Q: The target is an ImmA/IrrE family metallo-endopeptidase from Microbacterium.

Target sequence: MIVRSRSSGRPTAEGTMDTDDELHALLQQLGVRVAYADLPDDRDGEFCAADRLIRLRPNMPRRLHRSVLAHECAHALRGDAALPAGVAAQRQERRADEWAARRLIERASYIRAEQLHGGHVQAIALELEVTVDVVDTYRRLLAQDAVESRPAPRHPSRRHRSATSGA

Starting minibinder sequence: MRILKITFENNKGEIAEKEVDLDELVQDGKPVQLDTTDEEVIHAVMKALKAASGVEYVGLLSKDEKTGEPVTFFYAEPSFNQ

A: Every structure and outcome here is a computed prediction, and none is measured.

Q: Binder H43, in helix 2, rests against P58 and N59 in a target loop. Is the predicted effect of H43N on affinity positive, negative, or null?

A: Negative, and strongly so. The variant has no reliable placement on the target, so its contacts are unknown. Asparagine is smaller and lacks a ring, and probably cannot cover the loop as histidine does.

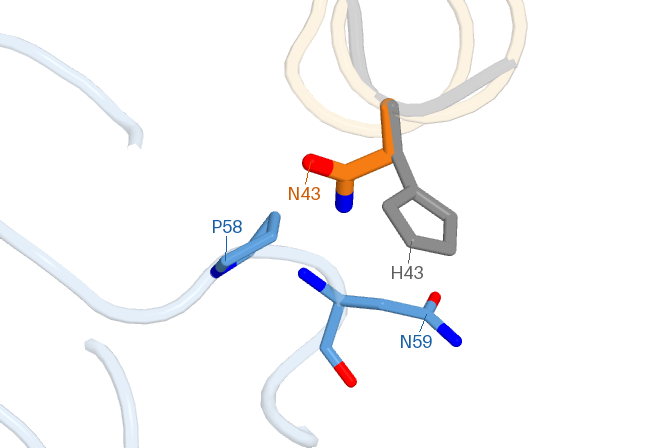
H43N is overlaid on the starting pose near target P58 and N59, with the old side chain gray, the new one orange and target residues blue. Each close-up shows one of several predicted models, with close polar atoms joined by dashes; the text counts only contacts that most of the models share.

Q: Binder Y57, in strand 4, only grazes target Y36 and A37. Would the Y57M variant outcompete the starting design?

A: Yes, plausibly it would, by a wide predicted margin, and it becomes the current lead. Methionine grazes the same residues. Elsewhere, binder D38 gains a hydrogen bond to target S5, while binder M46 loses contact with target A37. These changes do not readily explain so large a gain.

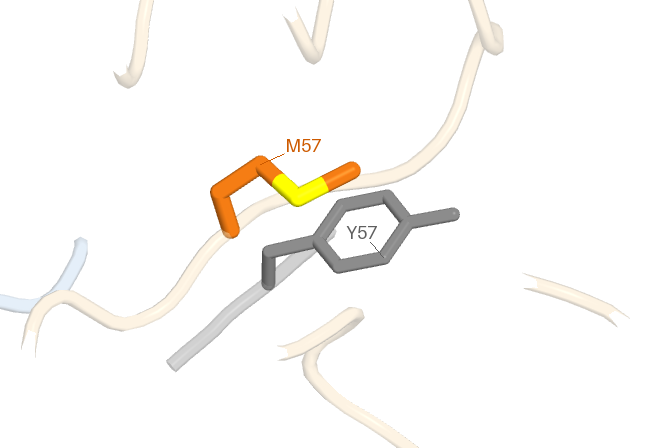
Y57M is shown with no target residue near enough to draw.

Q: Binder L60, also in strand 4, lies against target R33. Is binding predicted to be tighter or looser after L60F?

A: Much looser, so leucine stays. No dependable bound arrangement emerges. A rigid aromatic ring may fit poorly where leucine meets the arginine side chain.

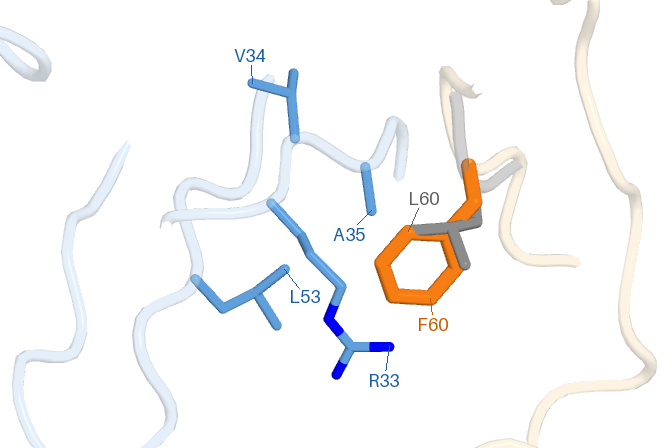
L60F is shown with target R33, V34, A35 and L53.

Q: In the current lead, E39 of helix 2 contacts target Y36 and H65 and hydrogen-bonds to the backbone of target N59 and M60. Suppose E39P is introduced. What happens to binding?

A: It is predicted to improve, and E39P joins Y57M in the current lead. Proline gives up the hydrogen bonds but still sits against target Y36. Its compact, nonpolar ring may suit that aromatic neighbour, and may also stiffen the binder's backbone.

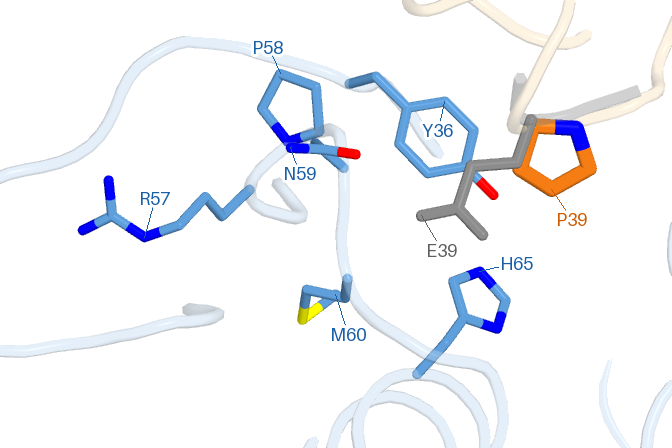
E39P appears among target Y36, P58, N59, M60 and H65.

Q: Binder V58, in strand 4, touches target A37. Is the V58Y variant predicted to bind more strongly?

A: No, it appears to bind far more weakly. Tyrosine reaches both A35 and A37 of the target, but binder F80, in helix 3, loses its packing against target L53. The larger side chain may make its extra contact at the expense of the surrounding fit.

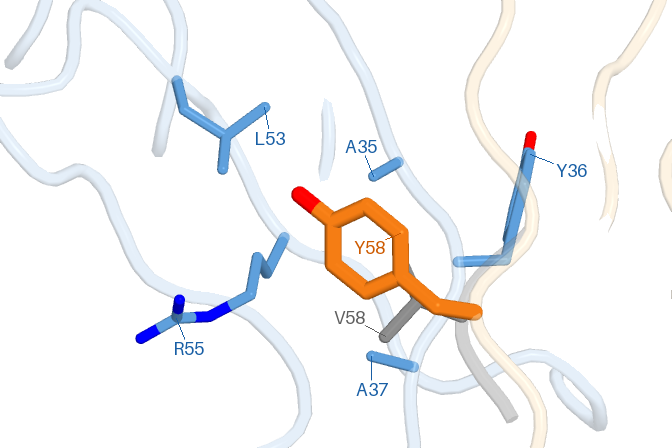
V58Y is drawn with target A35, Y36, A37, L53 and R55.

Q: Binder G59, in strand 4, makes a backbone hydrogen bond with the backbone of target Y36. What is the predicted outcome of G59S for complex formation?

A: Complex formation is predicted to be heavily disfavoured, with no trustworthy pose. The two strands come close here, so there is probably little room for even serine's small side chain.

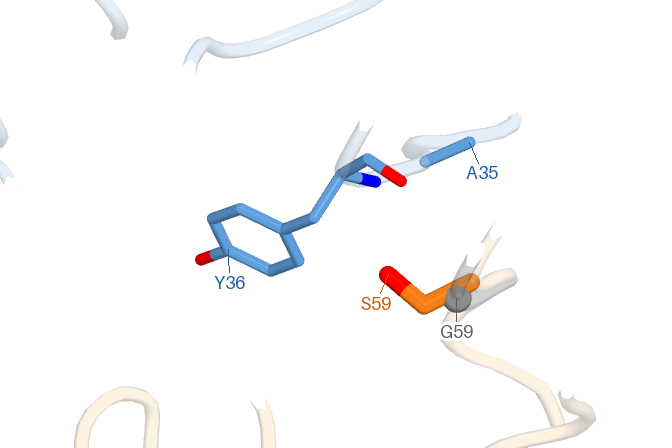
G59S is overlaid on the current lead's pose beside target A35 and Y36.

Q: Binder E40, in helix 2, just brushes target R6. Is the computed effect of E40W on affinity positive, negative, or null?

A: Essentially null, and the substitution is not carried forward. Tryptophan settles against target R6, while binder T7 loses its backbone hydrogen bond with target V3. The gain and the loss may cancel, or this part of the target may contribute little.

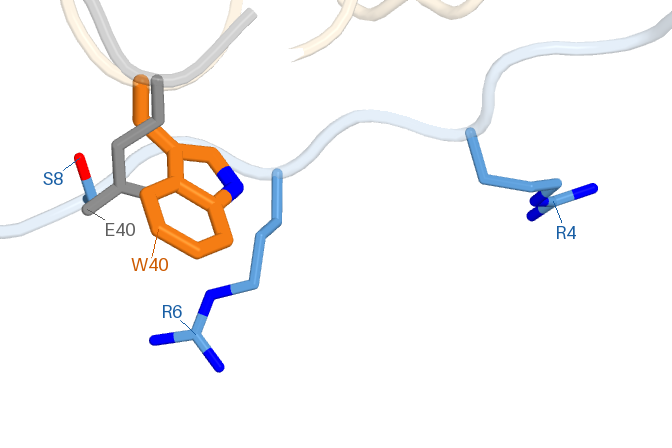
E40W is shown near target R4, R6 and S8.

Q: Binder K63, in strand 4, has only glancing contact with Q28 in a target helix. Would the K63E variant outcompete the current lead?

A: No, it is predicted to lose badly, and it cannot be placed on the target with confidence. Losing the positive charge may matter, but lysine's faint contact does not account for the size of the drop.

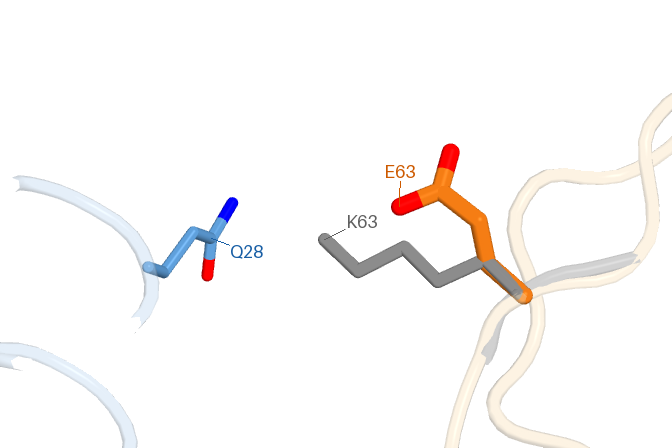
K63E is overlaid on the current lead's pose next to target Q28.

Q: Binder I42, in helix 2, presses against target Y36. Tighter or looser binding after I42R?

A: Far looser in the prediction, which yields no convincing complex. Isoleucine offers the tyrosine ring a compact hydrophobic surface, and a long, charged arginine is probably hard to accommodate in the same space.

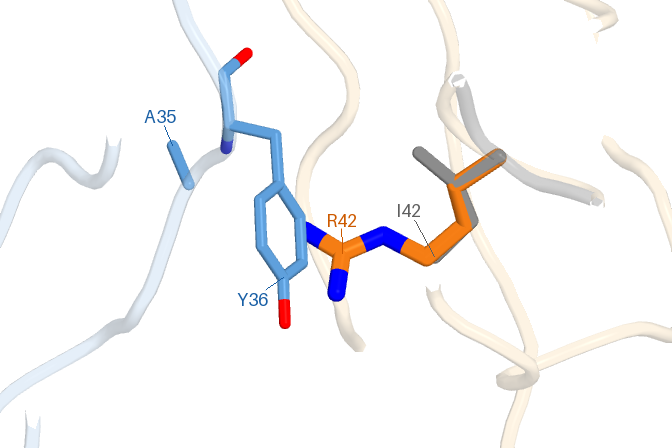
I42R is overlaid on the current lead's pose with target A35 and Y36.

Q: Binder T7, in strand 1, contacts target I2 and shares a backbone hydrogen bond with target V3. Suppose T7Y is introduced. What happens to binding?

A: Little change is expected, so threonine stays. Tyrosine keeps both interactions and adds a backbone hydrogen bond with target M1. Pairing through the backbone may make the side chain's identity fairly unimportant here.

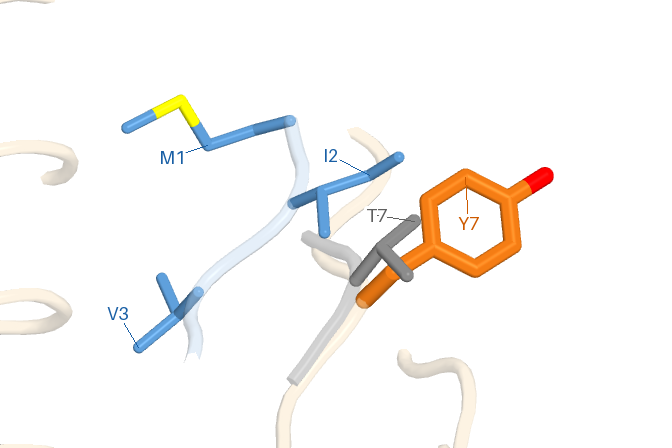
T7Y is drawn alongside target M1, I2 and V3.

Q: Returning to binder K63 and its light touch on target Q28, is the K63L variant predicted to bind more strongly?

A: No, it appears much weaker, and its position on the target is uncertain. Since acidic and hydrophobic replacements both fare poorly, lysine's charge or long reach may serve a role that the contacts do not reveal.

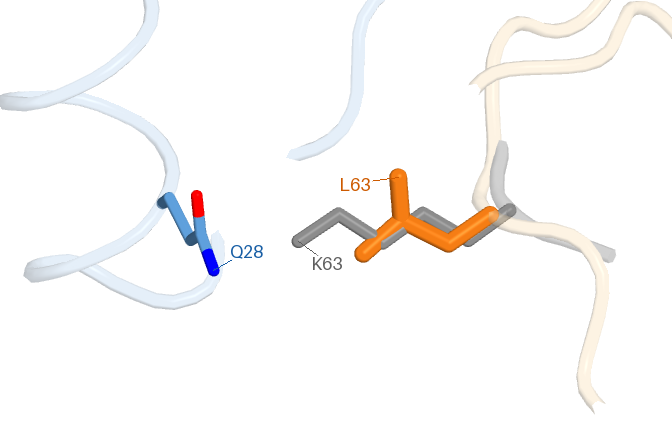
K63L is overlaid on the current lead's pose near target Q28.

Q: L60D puts an acidic group where binder L60 leans on target R33. What is the prediction for complex formation?

A: It is strongly disfavoured. Aspartate does form a salt bridge with target R33, but binder F80 comes away from target L53. The charge pair probably cannot repay the lost nonpolar packing and the cost of stripping water from a carboxylate.

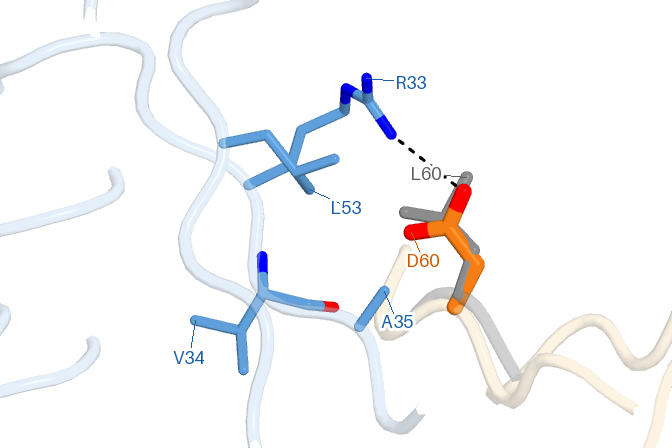
L60D appears with target R33, V34, A35 and L53.

Q: V58L lengthens the binder side chain that meets target A37. Is its predicted effect on affinity positive, negative, or null?

A: Negative. Leucine contacts target A35 instead, and binder E9 gains a hydrogen bond to the backbone of target S5, but binder F80 again loses target L53. As with tyrosine, though less severely, extra bulk seems to disturb the fit. Valine's branching near the backbone also suits a strand.

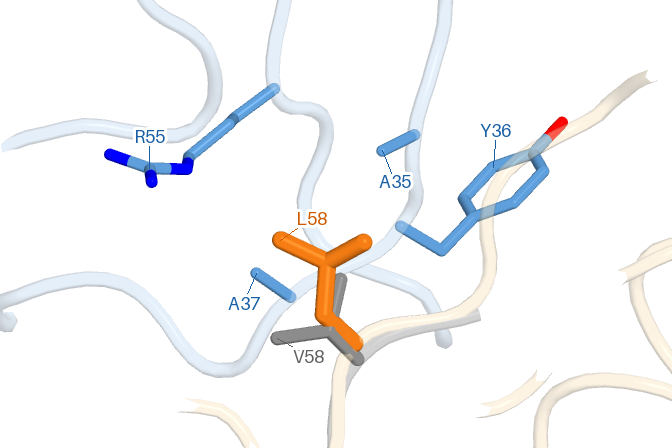
V58L is shown with target A35, Y36, A37 and R55.

Q: Binder L61, in strand 4, pairs its backbone with target V34 and nestles against target V34 and Y36. Would the L61F variant outcompete the current lead?

A: No, the prediction is that it would lose. Phenylalanine keeps the hydrogen bond and packing with target V34, but trades target Y36 for H24. That suggests the contact with Y36 is the more valuable one.

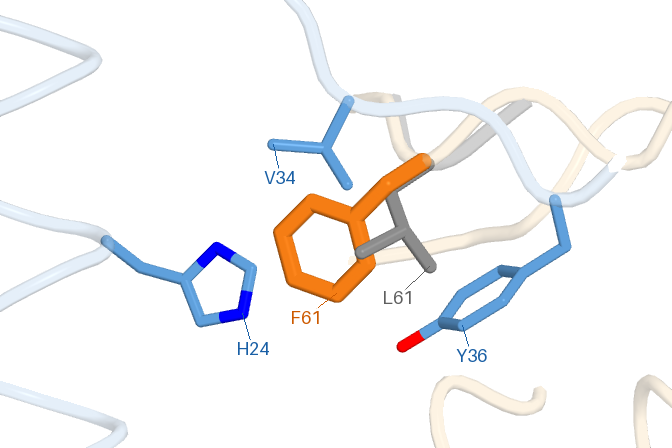
L61F is drawn among target H24, V34 and Y36.

Q: Binder E56, in a loop, sits close to target D38, which is also negatively charged. Tighter or looser binding after E56P?

A: Tighter, as modelled, and E56P is added to the current lead. Proline only skims target D38, which now forms a salt bridge with K50 in the binder's helix 2. Exchanging a repulsion for an attraction is the likely benefit, and a stiffer loop may also help.

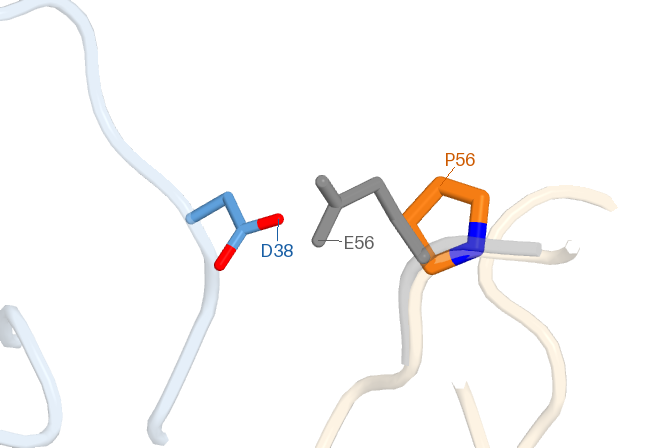
E56P is shown beside target D38.

Q: Binder G59 is backbone-paired with target Y36. Suppose G59Y is introduced. What happens to binding?

A: It is expected to weaken sharply, and no credible bound structure results. With both serine and tyrosine faring so poorly, the simplest inference is that this strand pairing leaves no space for a side chain.

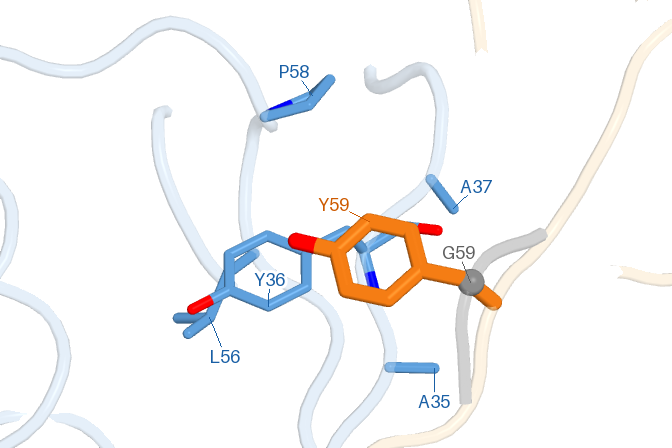
G59Y is overlaid on the current lead's pose with target A35, Y36, A37, L56 and P58.

Q: L60N replaces the binder leucine lying against target R33 with a neutral, polar residue. Is this variant predicted to bind more strongly?

A: No, it appears to bind much more weakly. Asparagine makes only marginal contact with target R33, V34 and A35, although binder E40 gains a hydrogen bond to the backbone of target R6. Together with the aspartate variant, this points to a need for nonpolar surface here.

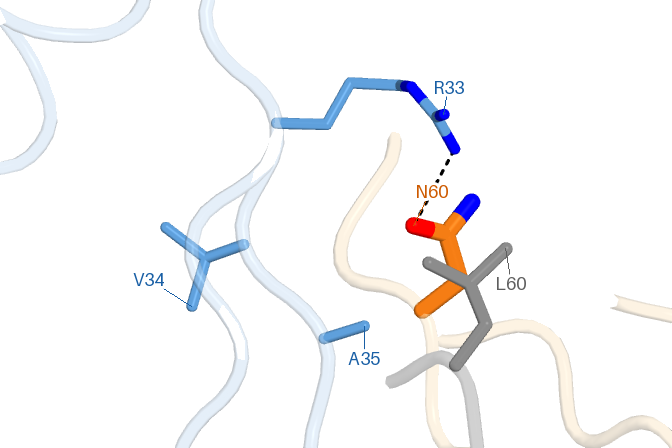
L60N appears next to target R33, V34 and A35.

Q: With E39P and E56P now in the current lead, binder L60 still contacts target R33. What is the predicted outcome of L60F for complex formation in this background?

A: It is disfavoured, though less severely than before. This time phenylalanine is placed against target R33, A35 and L53, and binder V58 regains contact with target A37, but binder F80 loses target L53. The new ring may be displacing F80, so size seems to matter as well as hydrophobicity.

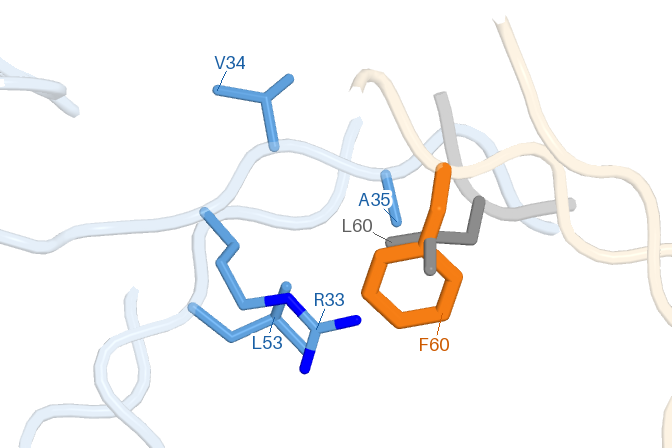
L60F is drawn in this background with target R33, V34, A35 and L53.

Q: Which design comes out best overall?

A: The one carrying Y57M, E39P and E56P, which is predicted to bind far better than the starting design, with a confidently modelled interface.

Its sequence is: MRILKITFENNKGEIAEKEVDLDELVQDGKPVQLDTTDPEVIHAVMKALKAASGVPMVGLLSKDEKTGEPVTFFYAEPSFNQ

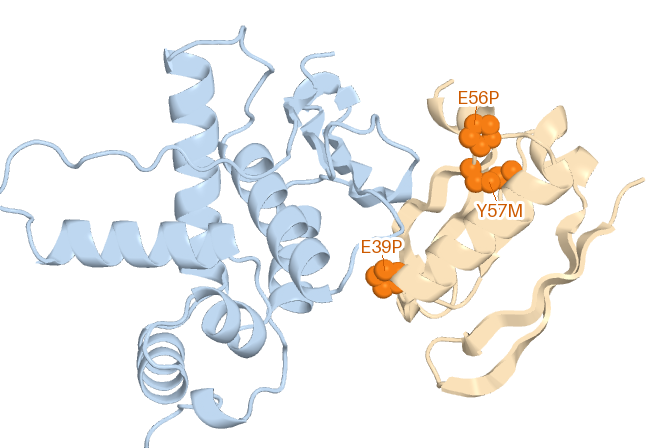
The whole final complex is shown with the target pale blue, the binder pale orange and the side chains from E39P, E56P and Y57M as orange spheres.

Q: What does this target want from a binder?

A: The predictions favour a binder strand that pairs with the target's strand at V34 and Y36, through the backbones of binder L61 and G59. Along that binder strand they prefer valine at 58, glycine at 59 and leucines at 60 and 61. They also favour nonpolar side chains around target Y36, supplied by binder P39, I42, M46 and L61, with binder H43 covering target P58 and N59.

Near target D38, they favour removing the negative charge at binder 56 and letting binder K50 form a salt bridge. In helix 3, binder F80 rests on target L53 and binder N81 hydrogen-bonds to target R55. Neither is varied directly, but several variants with weaker predicted binding lose the F80 contact. Binder M57 and K63 are also preferred, for reasons the contacts leave unclear.

On the binder, the predictions argue against a side chain at 59, extra bulk at 58, 60 or 61, polar residues at 60, arginine at 42 and asparagine at 43. An added contact, even a salt bridge, tends not to help when it costs existing packing.